The target is a gamma-glutamylcyclotransferase family protein from Magnoliopsida.

Target sequence: MAITEGASKTDSRLIFTYGTLKRGFPNHFLMENLIGAGDVVFVGEYTTVETFPLVCGPYGIPYLINILGSGNRVKGELYKVNGSGLGPLDDLEGIERGHYERLPVIVAGDGGEKVAAEAYFGHKSFGEGMWKRCGELGFEEFTMEMGEKCEKKEDRPPSNDFLEDIRDFISNGN

Starting minibinder sequence: MSPQERALESVAQKLYAAIMDPEVDLDAVERELDATVRRFLPQASPQQRRMMRMFRDRIKTLREMNQ

Co-folded model of the target and the binder:
């Protein structure tokens, strides 16, 4: 009998993206590859129901920060991702290296329907410091202009690691 | 971690689970939040008070989503 796609798809997730993975942005090619492989489906444009800081860190990299109730409702895109697609996204976002954390978030579509999803938040080890460094002024959206200024990972100068870059960024804003 | 921080973290973790799992008992989580507020509100920092309010708002949102 045909394979059922209902409740047996426990490894599928809804992933809310707000930064360089969005259509037209520098890292979207990864999404295009995963869509072509059948691992990702674009769902639509969504906005967080709750407010969170969205700021730009070192190299113009966007960070959603898990400080509930601060910042703004953040605009982004929602994707349905299977188990094969999730690994490459987690790798890009540096989950095992403590760069971002994939955490639950409630998002709403244009019609107002709210759904549970996950988003890549800047890791808790630096989130509050980065928010303060950025003057506690967040964006509603990571724009194309911001994306044009964002340095790709491969074009950035070599460093000891990204955590050191973030620490230096936070310290230099003092 | 202080007792207040532990109590709020416990509620936070249950509310994160509740976003993805509709089987989480929101009434039980709200009772735990109420107890936390009763016990710690007098000494809660402004940030902790904000967190308590945000957790109540999230419970309301999750209930509406389950309707």
């Amino acid at each position: 009998m045909a394979i059922t796609e209902g409740a047996s798809k426990t490894d599928s997730r809804l992933i809310f993206t707000y930064g360089t993975l969005k259509r037209g942005f520098p890292n979207h090619f990864l999404m295009e590859n995963l869509i072509g492989a059948g691992d990702v489906v674009f769902v639509g444009e969504y906005t967080t129901v709750e407010t969170f800081p969205l700021v730009c860190g070192p190299y113009g990299i966007p960070y959603l920060i898990n400080i509930l109730g601060s910042g703004n409702r953040v605009k982004g895109e929602l994707y349905k991702v299977n188990g094969s697609g999730l690994g490459p996204l987690d790798d890009l976002e540096g989950i095992e290296r403590g760069h971002y954390e994939r955490l639950p978030v409630i998002v709403a579509g244009d019609g107002g329907e709210k759904v549970a999803a996950e988003a890549y938040f800047g890791h808790k080890s630096f989130g509050e410091g980065m928010w303060k460094r950025c003057g506690e002024l967040g964006f509603e959206e990571f724009t194309m202009e911001m994306g044009e200024k964002c340095e790709k990972k491969e074009d950035r100068p070599p460093s000891n690691d990204f955590l050191e870059d973030i620490r230096d960024f936070i310290s230099n804003g003092n | 971690m202080s007792p207040q921080e532990r109590a709020l973290e416990s509620v936070a973790q249950k509310l994160y689970a509740a976003i993805m799992d509709p089987e989480v008992d929101l009434d039980a989580v709200e009772r735990e939040l109420d107890a936390t507020v009763r016990r710690f509100l007098p000494q809660a920092s402004p940030q902790q008070r904000r967190m308590m309010r945000m957790f109540r708002d999230r419970i309301k949102t999750l209930r509406e989503m389950n309707q």

All structures and effects on binding described here are inferred by computation, and none has been measured.

## Step 1: Y16F

Y16F, in the binder's first helix, is predicted to impair binding severely. Y16 donates or accepts a hydrogen bond with target N66 and rests against target P104. Phenylalanine keeps the ring and the proline contact, but it has no hydroxyl, the hydrogen bond is gone, and the binder shifts on the target. These contacts alone do not establish whether the missing bond causes so large a drop. The starting sequence remains the working design.

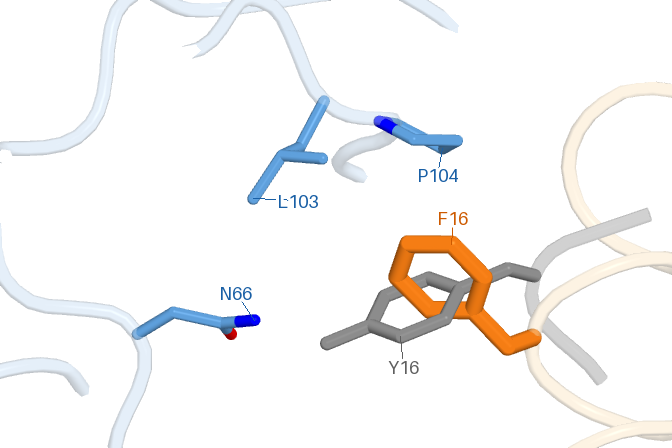
Y16F beside target N66, L103 and P104, with the old side chain in gray, the new one in orange and target residues in blue. Each close-up shows one of several predicted models, with close polar atoms joined by dashes; the text counts only contacts that most of the models share.

## Step 2: I19Y

The calculation strongly disfavors I19Y, also in helix 1. I19 lies against P104, I106 and A116, a nonpolar patch on the target's strands. With tyrosine there, the binder cannot be placed reliably, so there are no new contacts to interpret. Plausibly, a large ring with a polar tip fits this patch less well than a compact aliphatic side chain. I19 stays.

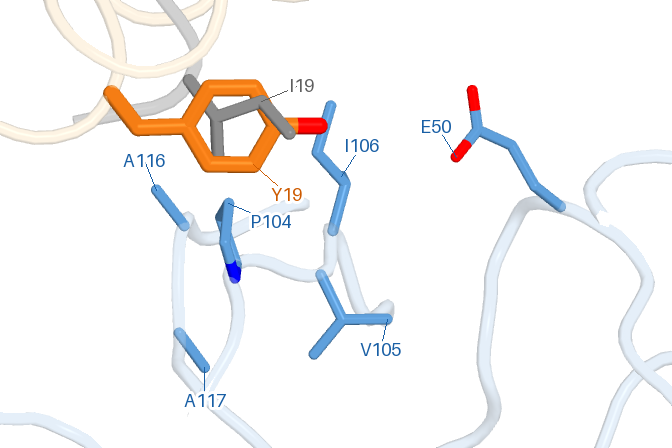
I19Y with target P104, V105, I106 and A116 among the surrounding residues.

## Step 3: Y16R and N66R

Together, the binder changes Y16R in helix 1 and N66R in helix 3 are predicted to improve binding. Where Y16 had a hydrogen bond to target N66 and leaned on target P104, R16 only grazes those residues. The binder's own position 66 has no lasting contact with the target before or after. Nearby, binder I19 adds target V105 to its partners.

Neither change is tested alone, so neither can take the credit. The result does show that a design can advance without the tyrosine's hydrogen bond, which makes its loss an incomplete explanation for Y16F. Both arginines enter the working design.

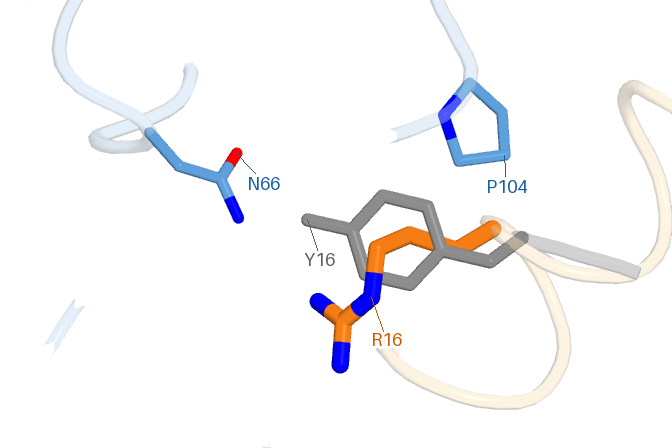
Y16R next to target N66 and P104.

## Step 4: M65Q

M65Q, near the end of helix 3, underperforms the new working design in silico by a wide margin. M65 reaches across target I106, K114 and V115, whereas the variant has no dependable docked position. Glutamine is about as long as methionine but ends in an amide, which needs hydrogen-bond partners when taken out of water. This part of the target's strands probably prefers a nonpolar side chain, and M65 is kept.

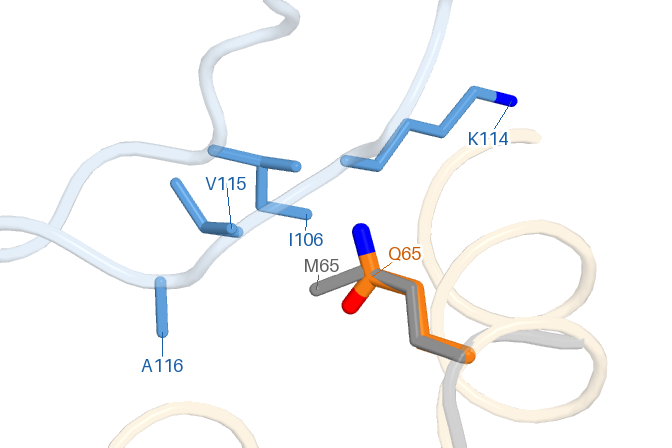
M65Q, overlaid on the earlier design's pose, near target I106, K114, V115 and A116.

## Step 5: I19W and M20I

Pairing I19W with M20I in helix 1 is predicted to be highly deleterious. In the working design, I19 covers target P104, V105, I106 and A116, and M20 joins it on P104 and A116. After the changes, the calculation settles on no convincing complex. The bulk of tryptophan is a reasonable suspect, given I19Y, but the branched residue at position 20 may also contribute. Neither change is carried forward.

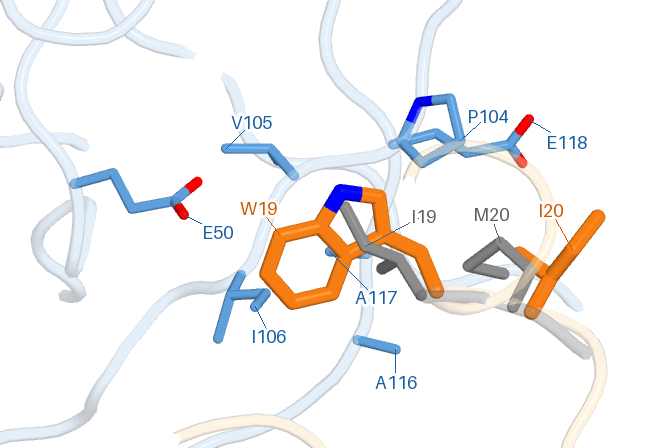
I19W and M20I, superimposed on the earlier design's pose, with target residues including P104, V105, I106 and A116.

## Step 6: I19V and M65R

I19V with M65R is predicted to diminish binding sharply. The original residues approach target I106 from different helices, I19 on the side of target P104 and M65 on the side of target K114 and V115. The variant's placement is too uncertain to assign contacts. Valine removes a carbon from the nonpolar cluster and arginine brings a charge to its edge. Either could be harmful, and the pair is dropped without their effects being separated.

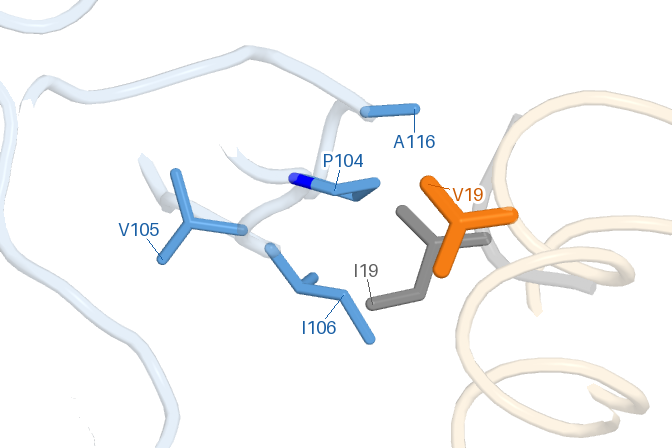
I19V, laid over the earlier design's pose, facing target P104, V105, I106 and A116.

## Step 7: M20Q and R39E

The combination of M20Q in helix 1 and R39E in helix 2 is heavily disfavored by the calculation. M20 touches target P104 and A116, while R39 has no regular partner on the target. No trustworthy bound arrangement emerges for the variant. An amide may suit that nonpolar surface poorly, but reversing a charge away from the interface could also disturb the binder itself. The working design is unchanged.

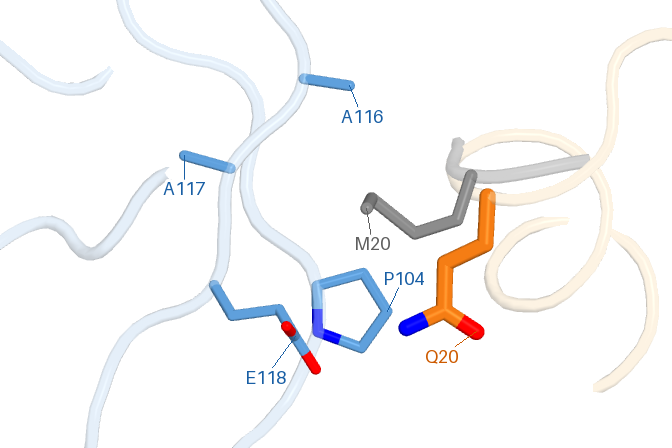
M20Q, placed on the earlier design's pose, alongside target P104, A116, A117 and E118.

## Step 8: M54Y and R58Y

With M54Y and R58Y in helix 3, the design greatly underperforms in silico. M54 lies along the target loop at L68 and G69, and R58 forms a salt bridge with target E50. Afterward, Y54 touches only G69, while Y58 meets target E50, L68 and I106 without any charge pairing. The binder moves, and its M65 gains target A116.

The lost salt bridge or the difficulty of fitting rigid rings on neighboring helical turns may outweigh the added packing. Both changes are set aside.

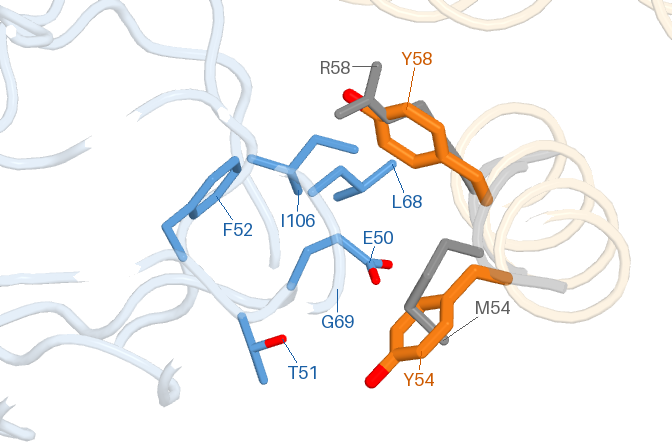
R58Y and M54Y among target residues including E50, L68, G69 and I106.

## Step 9: F55I

A large loss of binding is predicted for F55I, making this helix 3 change deleterious. F55 rests against target L68. Isoleucine holds no consistent contact with the target, and the binder's position shifts. Both residues are hydrophobic, so the likely issue is reach and shape: a shorter side chain that branches near the backbone may not span the gap that the ring fills. F55 is retained.

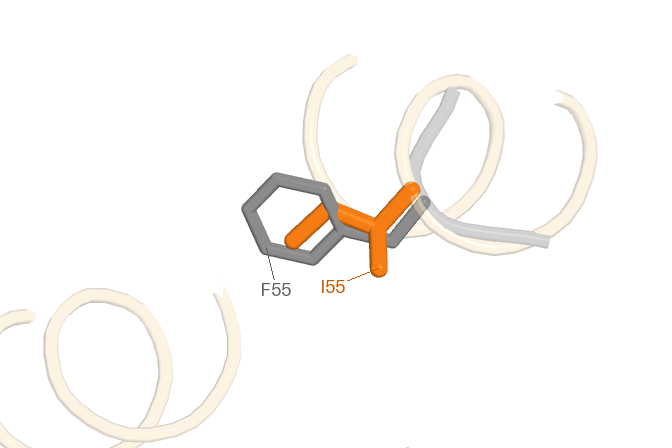
F55I, with the old binder overlaid on the new pose and no target residue close enough to be drawn.

## Step 10: M20V

M20V in helix 1 is predicted to be neutral. Methionine contacts target P104 and A116, and valine keeps only P104. The longer reach to A116 therefore seems dispensable, at least when the residue stays nonpolar. Tolerance of a branched residue here also points toward I19W as the main problem in step 5, without proving it. With no clear gain, the working design keeps M20.

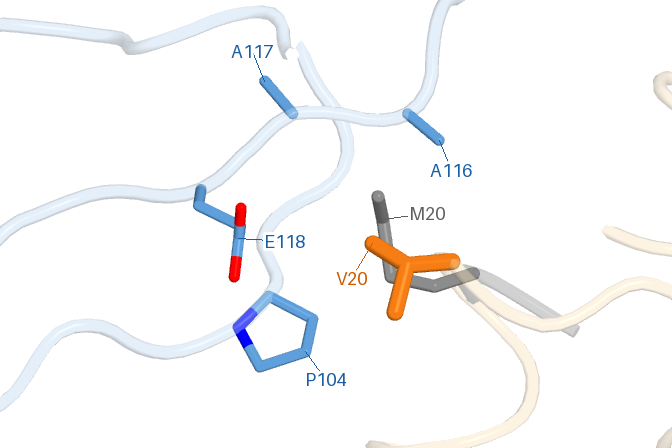
M20V near target P104, A116, A117 and E118.

## Step 11: R58M

On its own, R58M in helix 3 is predicted to impair binding. Methionine still lies against target E50 and adds target L68, but it cannot form arginine's salt bridge. Other contacts rearrange: binder A12 gains target L68, binder M20 gains target A117 and binder M51 gains target G69, while binder M54 loses L68. The extra packing apparently does not make up for removing the positive charge beside the glutamate, and R58 stays.

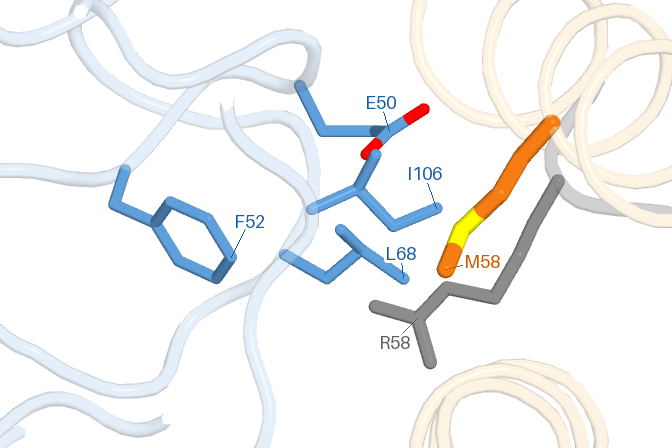
R58M with target E50, F52, L68 and I106.

## Step 12: F55V

F55V is strongly disfavored by the calculation. Like isoleucine, valine gives up the phenylalanine's contact with target L68 and finds no stable replacement. Since both shorter, branched residues fare poorly as single changes, it is reasonable to infer that helix 3 needs the ring's reach toward this loop. The working design keeps F55.

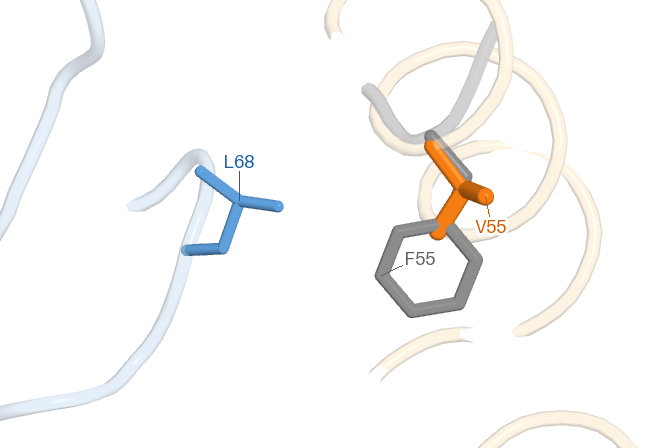
F55V opposite target L68.

## Step 13: I19F and M54L

Making I19F in helix 1 and M54L in helix 3 is predicted to diminish binding greatly. F19 meets the same target residues as isoleucine did, P104, V105, I106 and A116, while L54 keeps target L68 and loses G69. Binder M65 gains target A116, but binder M20 comes away from P104 and binder L62 from I106.

One reading is that the larger ring holds its own contacts while displacing its neighbors, in line with the other aromatics at position 19. M54L could share the blame, and neither change is adopted.

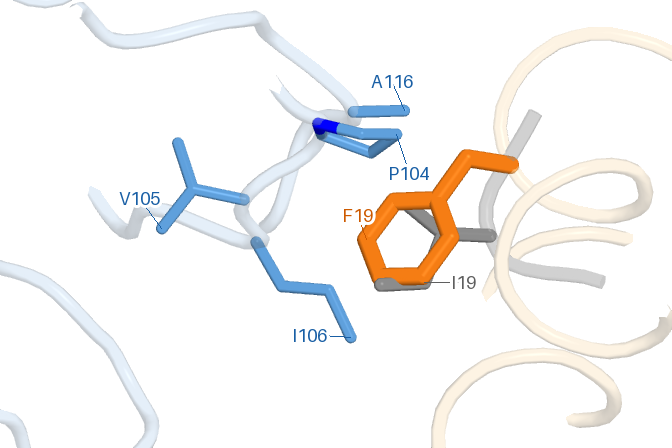
I19F against target P104, V105, I106 and A116.

## Step 14: R50L

R50L in helix 3 is predicted to be severely deleterious. Binder R50 sits against target G69 and forms a hydrogen bond to its backbone. With leucine, no binding mode is predicted with any assurance. Glycine leaves its backbone accessible to a long polar side chain, and leucine has neither arginine's length nor its hydrogen-bond donors, which may account for the loss. R50 is kept.

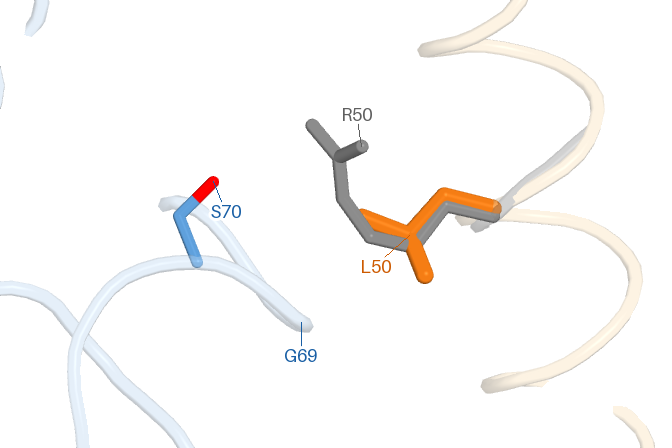
R50L, superimposed on the earlier design's pose, beside target G69 and S70.

## Step 15: R58I

In silico, R58I underperforms the working design by a long way. Isoleucine touches target E50 and L68, and binder M65 picks up target A116, but the salt bridge to E50 disappears. Tyrosine, methionine and isoleucine at position 58 all trade that bridge for packing, and all appear in poorer designs, suggesting that the charge matters. The contacts do not explain why isoleucine fares worse than methionine. R58 remains.

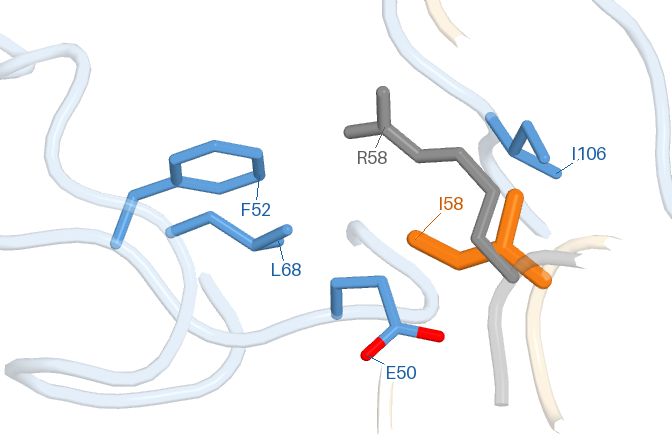
R58I near target E50, F52, L68 and I106.

## Step 16: T61Q

T61Q in helix 3 is predicted to impair binding drastically. T61 sits against target I106, which binder I19, L62 and M65 also touch. The glutamine variant cannot be docked with confidence. A longer polar side chain may find neither room nor a hydrogen-bond partner in this cluster. The working design retains T61.

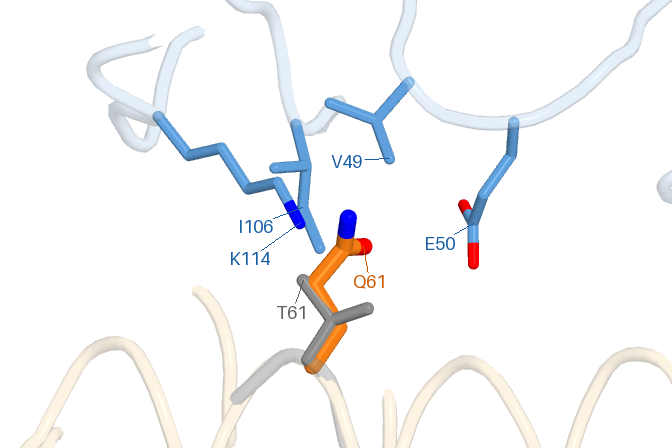
T61Q, overlaid on the earlier design's pose, with target V49, E50, I106 and K114.

## Step 17: M54A

M54A in helix 3 is predicted to boost binding. Methionine contacts target L68 and G69, and alanine keeps only L68. Earlier in the same helix, binder Q47 now lies against target I67 and forms a hydrogen bond to E128, in a target helix.

A small side chain may let this end of helix 3 settle more favorably against the loop. That would fit the poor results with tyrosine and leucine here, although each came with another change. M54A joins the working design.

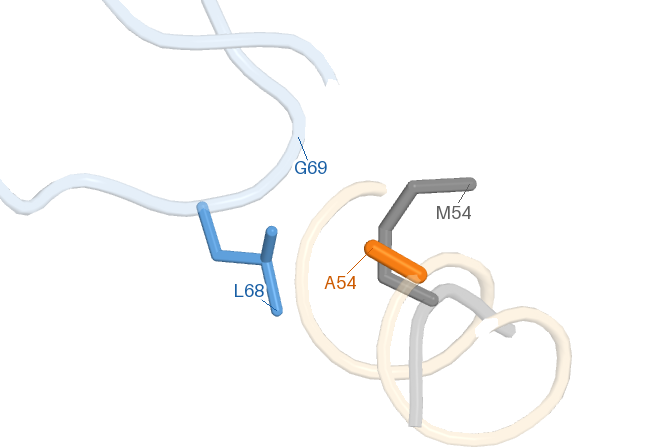
M54A beside target L68 and G69.

## The resulting design

The best design of the series carries Y16R, M54A and N66R. It far outperforms the starting design in silico, and its interface is predicted with confidence.

Final sequence: MSPQERALESVAQKLRAAIMDPEVDLDAVERELDATVRRFLPQASPQQRRMMRAFRDRIKTLREMRQ

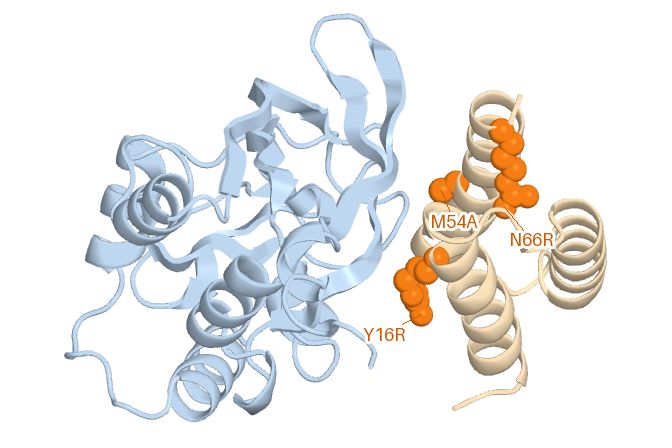
The whole final complex, with the target in pale blue, the binder in pale orange and the side chains changed by Y16R, M54A and N66R as orange spheres.

## What this target wants from a binder

The predictions favor a closely fitted, mostly nonpolar surface over the target's strands around P104, I106 and A116. Binder I19, M20, T61, L62 and M65 supply it. Position 19 does best with isoleucine, 61 with compact threonine and 65 with long, nonpolar methionine, while position 20 accepts valine as well as methionine. Aromatics at 19 and glutamine at 61 or 65 are best avoided.

Along the target's loops, the calculations favor binder R58 as a charged partner for target E50, binder R50 reaching target G69, and the ring of binder F55 against target L68. They disfavor hydrophobic replacements for either arginine and shorter, branched residues at 55. At binder position 54 they prefer small alanine, with binder Q47 then engaging target I67 and E128. Arginines at binder positions 16 and 66 are favored as a pair despite little direct contact, whereas phenylalanine at 16 is disfavored.